Mutating a nanobody against a bacterial PqqD family protein

The target was a bacterial PqqD family protein: MTYLQQRQDCVTRQIGDETIIVPVRSHVADLEAIYTLNELGSLIWKLLDGHTNTHQIAATLCESYDVMYSEALQDVHAFLNALEAAGLIVHPTAQGA

The starting nanobody was: QVQLQESGGGLVQAGGSLRLSCAASERLFRTSAMGWFRQAPGREREFLAQISPSGKRTYYAESVKDRTTISRDNAKNTVYLEMNNLNADDTGIYFCAADKRMLRIIGEPYEYWGQGTQVTVSS

In silico complex, binder last:
């Protein structure tokens, strides 16, 4: 798992430093959950462009918040796993270079 | 070991002020939203205030917003609640709460809770 990208069919709204995500699908009965991202989640979400790996994301957290790199990387993995389980991210092609 | 510990509760005169503290572990504190809740006798637990991980955003329950302040001190890993002009309805157990999760479903309860500290307002 090298690069991750936001699903393009989500409706998002940023409110202050937080983000609300409403998944939208062709079958409208799929999910009724509405998600919120806190400050840190919102920052990471903006970096999920298909070209940023988990190490780059962790480094960005370390620059913005007073946290150790190993802790940041662990939190990034936990967050990305949560996004994947909720169906909010996709994996672009490994050969996209 | 993650732990939240409230302090500063006790007996307060009506019209007086309350200042509570909640200490958290460094890792939990630095990346968590922090909140205060209370539970009056015979009532459900009610939200009072929340402060974002950076401290840049605060949120207050409308019923208390004009007399309540939440703040955090990242150097001490401590969140504070100040409340002025207390009355008997402010009697209850006050809880510190933290949530480290970056992704939540709207309506989910906070992850971590302190044991609570009793506040009693007398006339």
């Amino acid at each position: 798992m090298t690069y991750l990208q936001q699903r393009q069919d989500c409706v998002t709204r940023q409110i202050g430093d937080e983000t609300i995500i409403v998944p939208v699908r062709s079958h409208v009965a799929d999910l009724e959950a509405i998600y919120t991202l806190n400050e840190l989640g919102s920052l990471i979400w903006k970096l999920l462009d298909g070209h940023t790996n988990t190490h780059q994301i962790a480094a960005t957290l370390c620059e913005s918040y007073d946290v150790m790199y190993s802790e940041a990387l662990q939190d990034v993995h936990a967050f990305l796993n949560a996004l994947e389980a909720a169906g909010l991210i996709v994996h672009p092609t490994a050969q996209g270079a | 070991q993650v732990q939240l510990q409230e302090s500063g509760g006790g007996l307060v005169q009506a019209g007086g002020s309350l200042r509570l503290s909640c200490a958290a572990s460094e890792r939990l504190f630095r990346t968590s939203a922090m909140g205060w809740f209370r539970q009056a006798p015979g009532r459900e637990r009610e939200f009072l205030a929340q402060i974002s991980p950076s401290g840049k955003r605060t949120y207050y329950a409308e019923s208390v917003k004009d007399r309540t302040t939440i703040s955090r001190d990242n150097a001490k890993n401590t969140v504070y609640l100040e409340m002025n002009n207390l009355n008997a309805d402010d009697t209850g157990i006050y809880f510190c709460a933290a949530d480290k999760r970056m992704l939540r479903i709207i309506g989910e309860p906070y992850e971590y809770w302190g044991q609570g500290t009793q506040v009693t307002v007398s006339s």

The site combined a strand around target Tyr35 to Leu37, a hydrophobic helical surface including Leu40, Ile44, Phe79 and Leu83, and acidic residues such as Glu18, Glu39 and Asp75. Numbering is sequential along each chain, not an antibody scheme, and residues belong to the nanobody unless identified as the target's. All structures and outcomes here were predicted by a model, with no experimental testing.

The first mutant combined Arg27 to Lys in CDR1 with Ser52 to Asp in CDR2. Arg27 had rested against target Glu71, while Ser52 grazed target Glu39. Predicted binding was about the same, so the starting sequence remained the working design. Lys27 had no stable partner, and Asp52 sat near like charges on target Asp17, Glu18 and Glu39. Lys100 lost its salt bridge to target Asp75, although a new hydrogen bond from Gln50 to target Glu18 may have compensated.

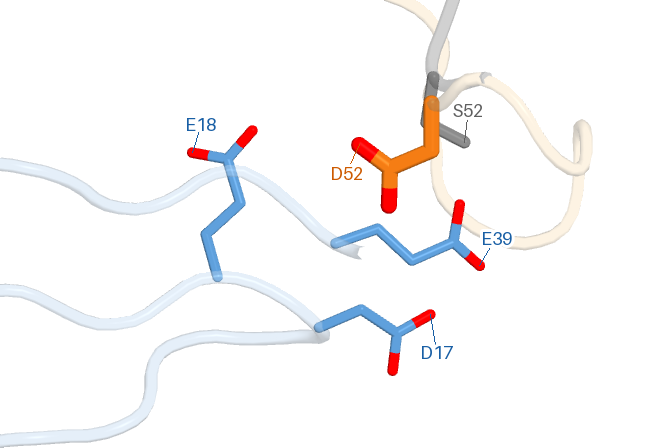
Ser52 to Asp near target Asp17, Glu18 and Glu39, with the old side chain gray, the new one orange and target residues blue. The close-ups each come from a single predicted structure, whose polar contacts are dashed; the text counts only contacts that most of the models share.

Next came Pro53 to Ile in CDR2, where proline had lain against target Glu39 and Leu40. This mutant outperformed the start in silico and became the working design. Ile53 still touched target Leu40 and added a backbone hydrogen bond to target Glu39. Proline has no amide hydrogen to donate, so supplying one plausibly outweighed the salt bridges lost at Arg30 and Lys100.

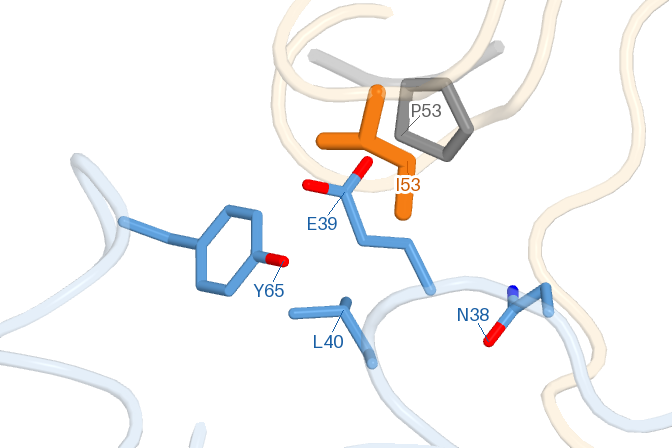
Pro53 to Ile beside target Asn38, Glu39, Leu40 and Tyr65.

In CDR3, Arg101 to Ser was paired with Ile105 to Ser. The Arg101 backbone had hydrogen-bonded to target Asn38, and Ile105 had leaned on target Tyr35. Predicted binding was far weaker, and the pair was dropped. Both contacts survived, leaving the result unexplained, though serine would offer less hydrophobic surface and none of arginine's charge.

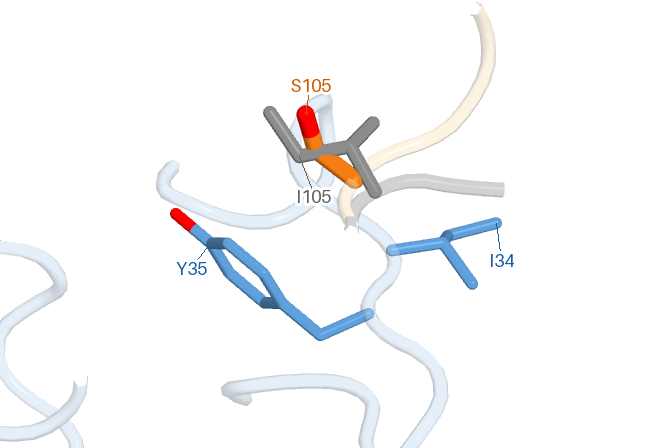
Ile105 to Ser beside target Ile34 and Tyr35.

Another CDR3 mutant carried Leu103 to Ile and Ile106 to Leu. Leu103 had nestled among target Tyr35, Leu37, Phe79, Ala82 and Leu83. Ile106 had touched target Ile34 and Thr36, pairing backbones with the former. The prediction hardly moved, and neither mutation was kept. Ile103 no longer reached target Ala82 or Leu83, and Leu106 lost target Thr36, suggesting some tolerance while both side chains stayed hydrophobic.

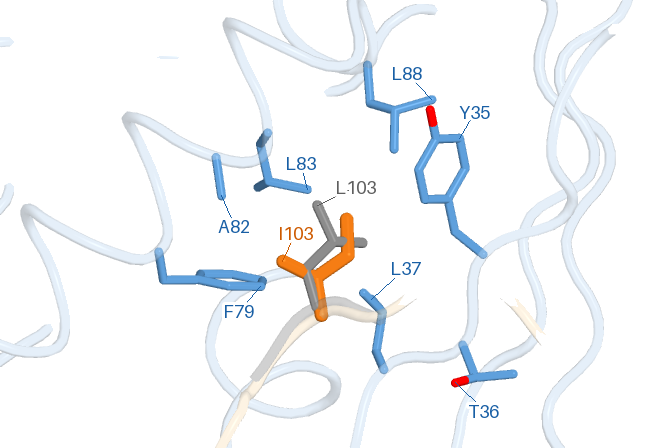
Leu103 to Ile among target Tyr35, Leu37, Phe79, Ala82 and Leu83.

Lys100 to Leu came with Met102 to Thr. Lys100 had only brushed target Asn38, whereas Met102 paired backbones with that residue and fitted against target Leu40, Gly41, Ile44 and Phe79. The mutant underperformed badly in silico and was discarded. It could not be placed reliably on the target. Threonine may have been too short for methionine's pocket, but the lost charge could also have mattered.

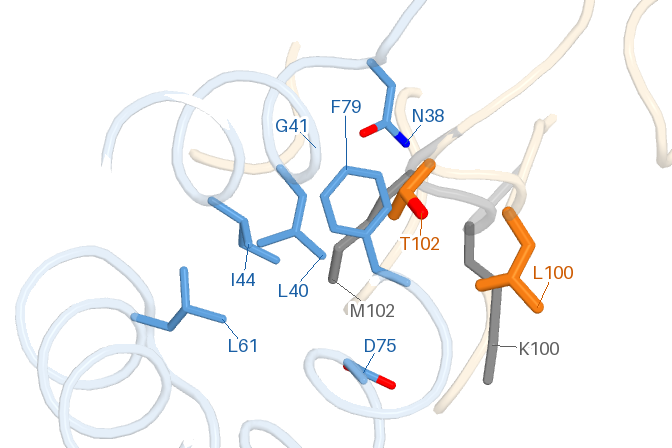
Met102 to Thr and Lys100 to Leu near target Asn38, Leu40, Ile44, Asp75 and Phe79.

Met102 to Leu then changed that pocket residue alone. Predicted binding was weaker, so methionine stayed. Leucine held the backbone bond and most of the packing but missed target Ile44. Elsewhere, Thr31 lost target Leu40 and Arg27 gained a salt bridge to target Asp75. Methionine's longer, unbranched chain probably reached deeper into the pocket.

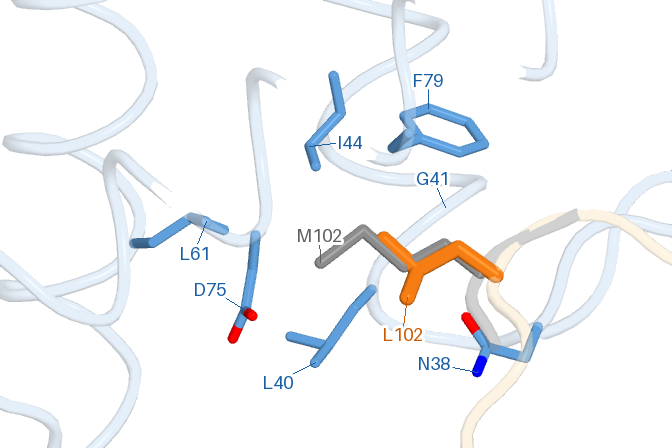
Met102 to Leu among target Asn38, Leu40, Gly41, Ile44 and Phe79.

Arg101 to Lys and Arg104 to Asn altered residues whose backbones had bonded to target Asn38 and Thr36, respectively. This pair underperformed by a wide margin in silico and was set aside. Both bonds persisted, while Thr31 slipped off target Leu40. That hardly explained so large a drop, though reduced positive charge near an acidic site may have contributed.

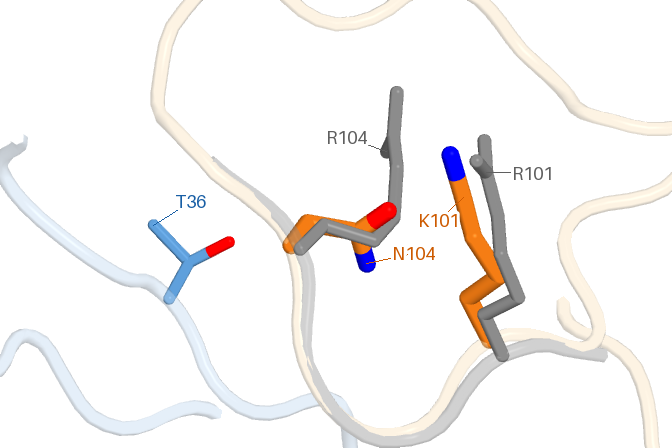
Arg104 to Asn and Arg101 to Lys, shown with target Thr36.

Ser52 to Thr was combined with Arg104 to Lys. In the working design, Ser52 had hydrogen-bonded to target Glu39, and Arg104 had paired backbones with target Thr36. Predicted binding was stronger, and both mutations were carried forward. Lys104 preserved the pairing and the charge, while Thr52 only skimmed target Glu18 and Glu39. The contacts gave no clear reason for the gain.

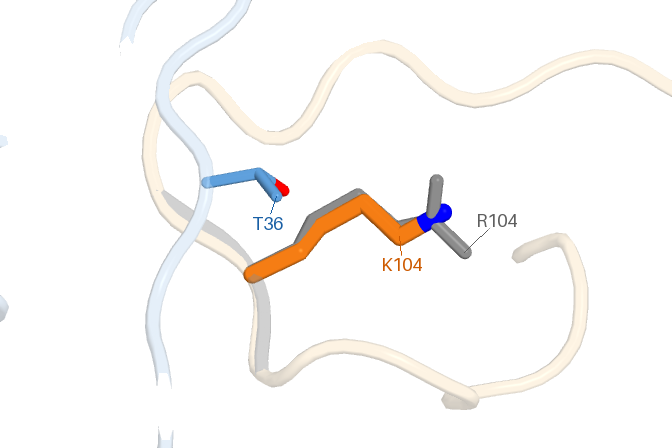
Arg104 to Lys beside target Thr36.

Met102 to Arg and Leu103 to Arg replaced the side chains lying against the target's Ile44, Phe79 and Leu83 region. The result was much weaker predicted binding, and the working design stood. No dependable binding arrangement emerged, probably because burying charged groups against a hydrophobic surface is costly.

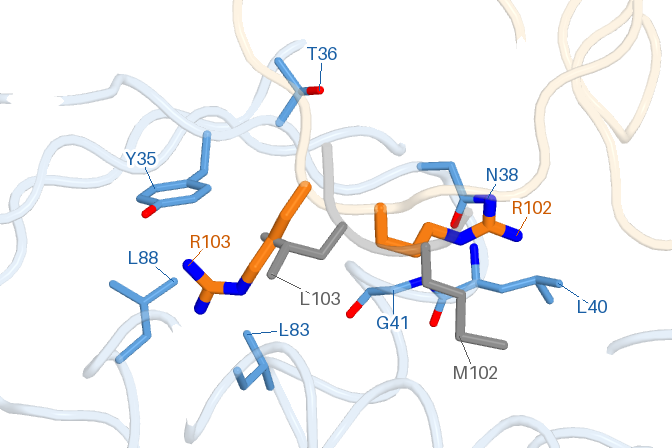
Met102 to Arg and Leu103 to Arg, overlaid on the earlier design's pose near target Tyr35, Asn38, Leu40 and Leu83.

The next mutant joined Ser54 to Asn with the reversion Lys104 to Arg. Ser54 had bonded to target Glu39 through both backbone and hydroxyl, and Lys104 to target Thr36 through its backbone. It underperformed in silico and was not kept. The backbone bonds remained, but Asn54 traded the side-chain bond to target Glu39 for one to target Asp17. Serine may have suited the glutamate better, although the reversion could share responsibility.

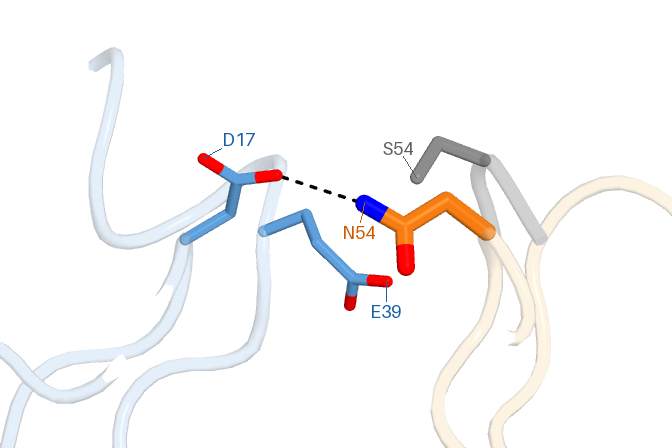
Ser54 to Asn near target Asp17 and Glu39.

Ile53 to Leu was tried with Ile106 to Leu. Ile53 had contacted target Asn38, Glu39, Leu40 and Tyr65, and Ile106 target Ile34 and Thr36. With predicted binding essentially level, both isoleucines stayed. Leu53 kept its backbone bond but packed only against target Leu40, which Thr31 lost, while Thr52 gained a hydrogen bond to target Glu39. This fitted the idea that the backbone amide at 53 mattered more than the exact branching.

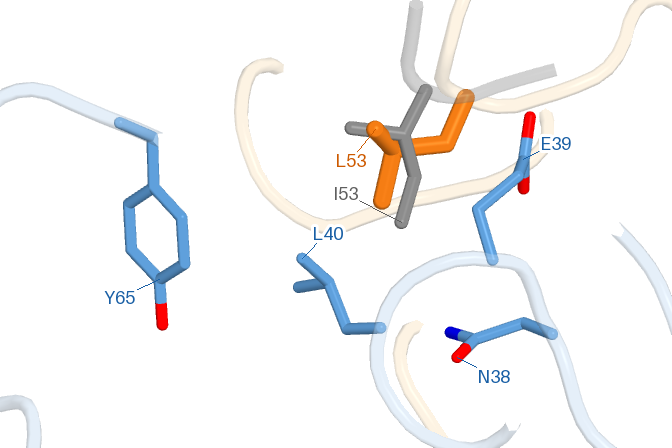
Ile53 to Leu beside target Asn38, Glu39, Leu40 and Tyr65.

Leu103 to Ser accompanied Lys104 to Ile. Leu103 had sat between target Tyr35 and the helix bearing target Phe79, with Lys104 paired to target Thr36. In silico the mutant underperformed heavily, and it was dropped. Its position on the target was uncertain. Losing a hydrophobic anchor was a likely cause, inseparable here from losing the neighboring charge.

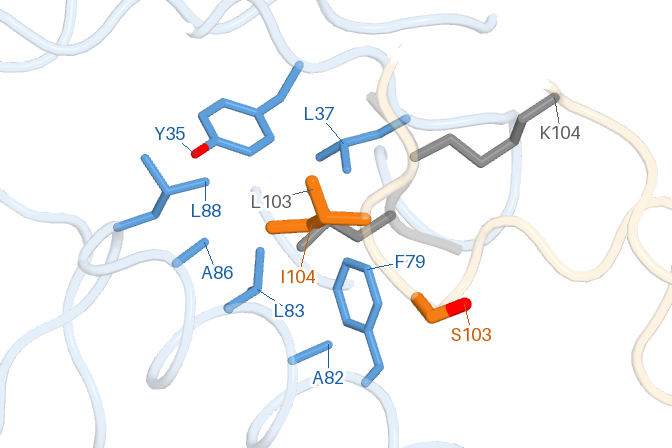
Leu103 to Ser and Lys104 to Ile near target Tyr35, Leu37, Phe79 and Leu83.

In CDR2, Thr52 to Gly went with Tyr59 to Phe. Both old residues had lightly touched target Glu18, and Thr52 also target Glu39. Predicted binding weakened, so neither was adopted. Gly52 still grazed target Glu39, but Phe59 had no lasting contact. Removing hydroxyls beside this acidic patch, or loosening the loop with glycine, may have hurt.

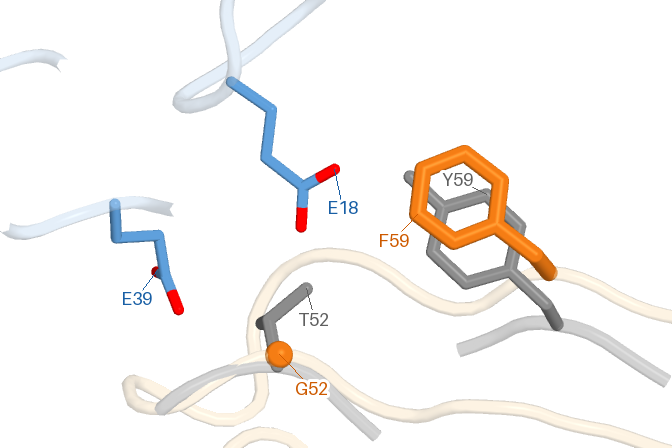
Thr52 to Gly and Tyr59 to Phe near target Glu18 and Glu39.

Ala33 to Asp in CDR1 came with Lys100 to Arg. Ala33 had lacked a consistent partner, and Lys100 had just reached target Asn38. This mutant outperformed the working design in silico and replaced it. Arg100 formed a salt bridge with target Asp75, while Thr52 and Tyr59 gained hydrogen bonds to target Glu39 and Glu18, respectively. These gains plausibly outweighed placing Asp33 near the like charge of target Glu18, but neither mutation was tested alone.

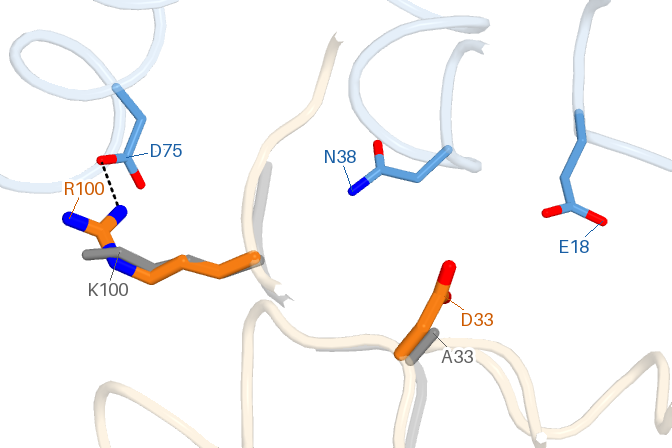
Lys100 to Arg and Ala33 to Asp with target Glu18, Asn38 and Asp75.

Ile106 to Leu was then made by itself, at the contact with target Ile34 and Thr36. Predicted binding was little changed, and isoleucine was retained. Leucine reproduced the packing and backbone bond, so either shape seemed to fit.

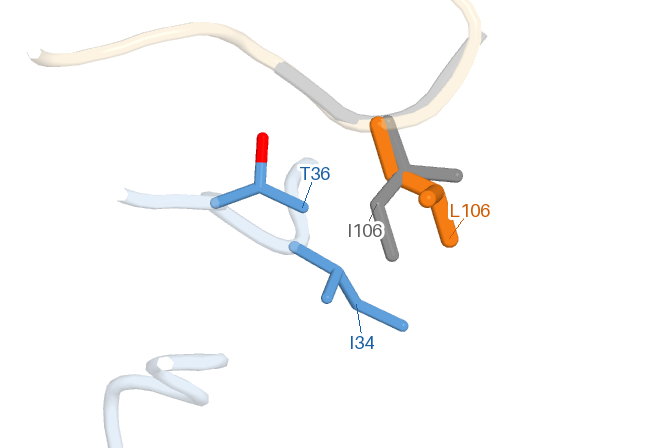
Ile106 to Leu beside target Ile34 and Thr36.

Gln50 to Asn in CDR2 was paired with Arg101 to Val. Gln50 had made marginal contact with target Glu18, and the Arg101 backbone had bonded to target Asn38. The pair underperformed in silico and was left behind. Val101 kept its bond, but Asn50 lost touch with the target, and Ile53 lost its backbone bond to target Glu39. That indirect loss or the missing charge could have been responsible.

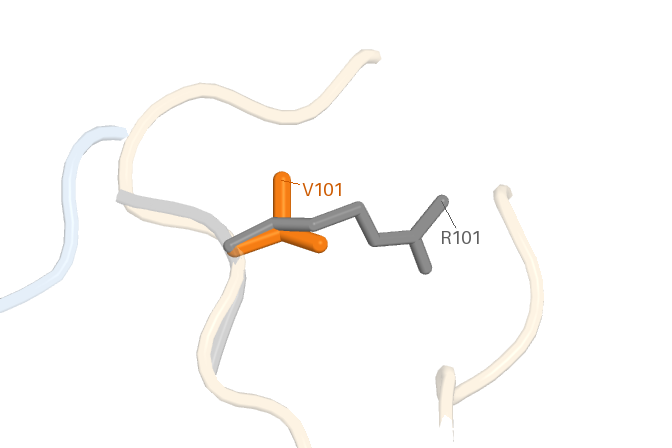
Arg101 to Val, with no target residue near enough to draw.

Thr31 to Ser and Ser54 to Met changed residues that had, respectively, touched target Leu40 and hydrogen-bonded to target Glu39. Weaker predicted binding ruled the pair out. Ser31 made no stable contact, and Tyr59 lost its bond to target Glu18. Met54 kept the backbone bond and lay against target Glu39, Leu40 and Ser64, but that packing apparently could not offset the missing hydroxyl and the other losses.

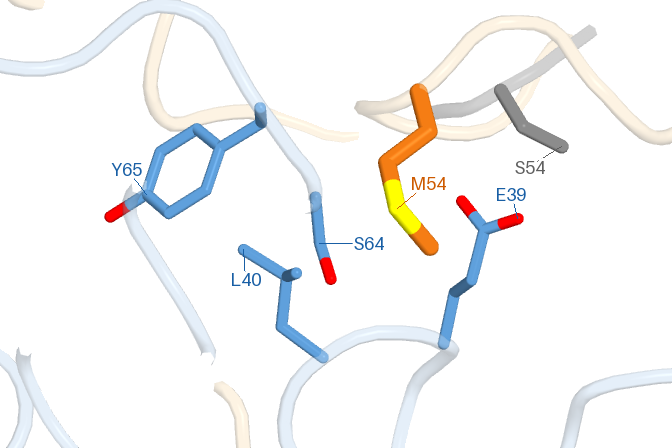
Ser54 to Met near target Glu39, Leu40, Ser64 and Tyr65.

Lys56 to Arg in CDR2 was combined with Ile106 to Leu. Lys56 had formed a salt bridge with target Asp17, and Ile106 had rested on target Ile34 and Thr36. The mutant roughly matched the working design in silico and did not replace it. These contacts all persisted, as might be expected from such similar side chains.

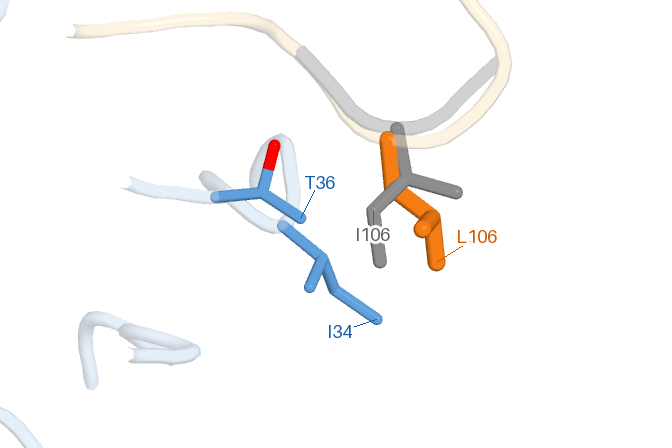
Ile106 to Leu with target Ile34 and Thr36.

The best design overall carried Ala33 to Asp, Ser52 to Thr, Pro53 to Ile, Lys100 to Arg and Arg104 to Lys. It far outperformed the start in silico, with a confidently predicted interface.

Its sequence was: QVQLQESGGGLVQAGGSLRLSCAASERLFRTSDMGWFRQAPGREREFLAQITISGKRTYYAESVKDRTTISRDNAKNTVYLEMNNLNADDTGIYFCAADRRMLKIIGEPYEYWGQGTQVTVSS

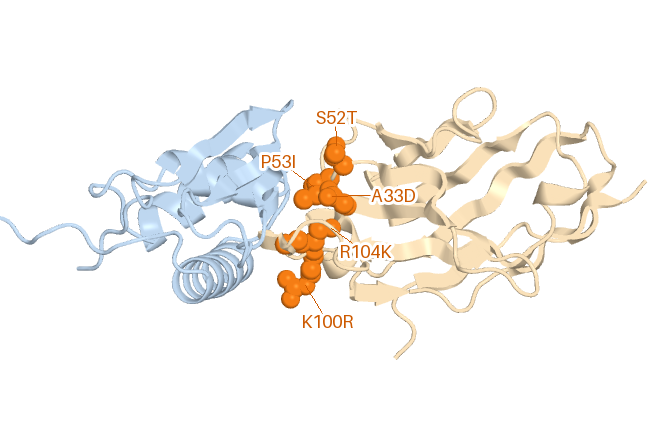
The final complex, with the target pale blue, the nanobody pale orange and side chains differing from the start as orange spheres.

Taken together, the predictions favored a CDR3 whose backbone paired with target Ile34, Thr36 and Asn38 while hydrophobic side chains filled the adjoining surface. That meant methionine at 102 to reach target Ile44, and leucine or isoleucine at 103 and 106. Mutants with small polar residues or arginine at 102 or 103 fared very poorly. Replacing Arg101 or Ile105, or removing the charge at 104, also accompanied weaker predicted binding, though always alongside another mutation.

Around that core, the predictions favored hydrogen bond donors facing target Glu39: an aliphatic residue with a free backbone amide at 53 rather than proline, flanked by small hydroxyl-bearing Thr52 and Ser54. The preferred design also set Thr31 against target Leu40, Tyr59 toward target Glu18, a basic residue at 56 by target Asp17 and Arg100 by target Asp75. Positive charge appeared to suit this acidic rim, provided it stayed out of the hydrophobic center.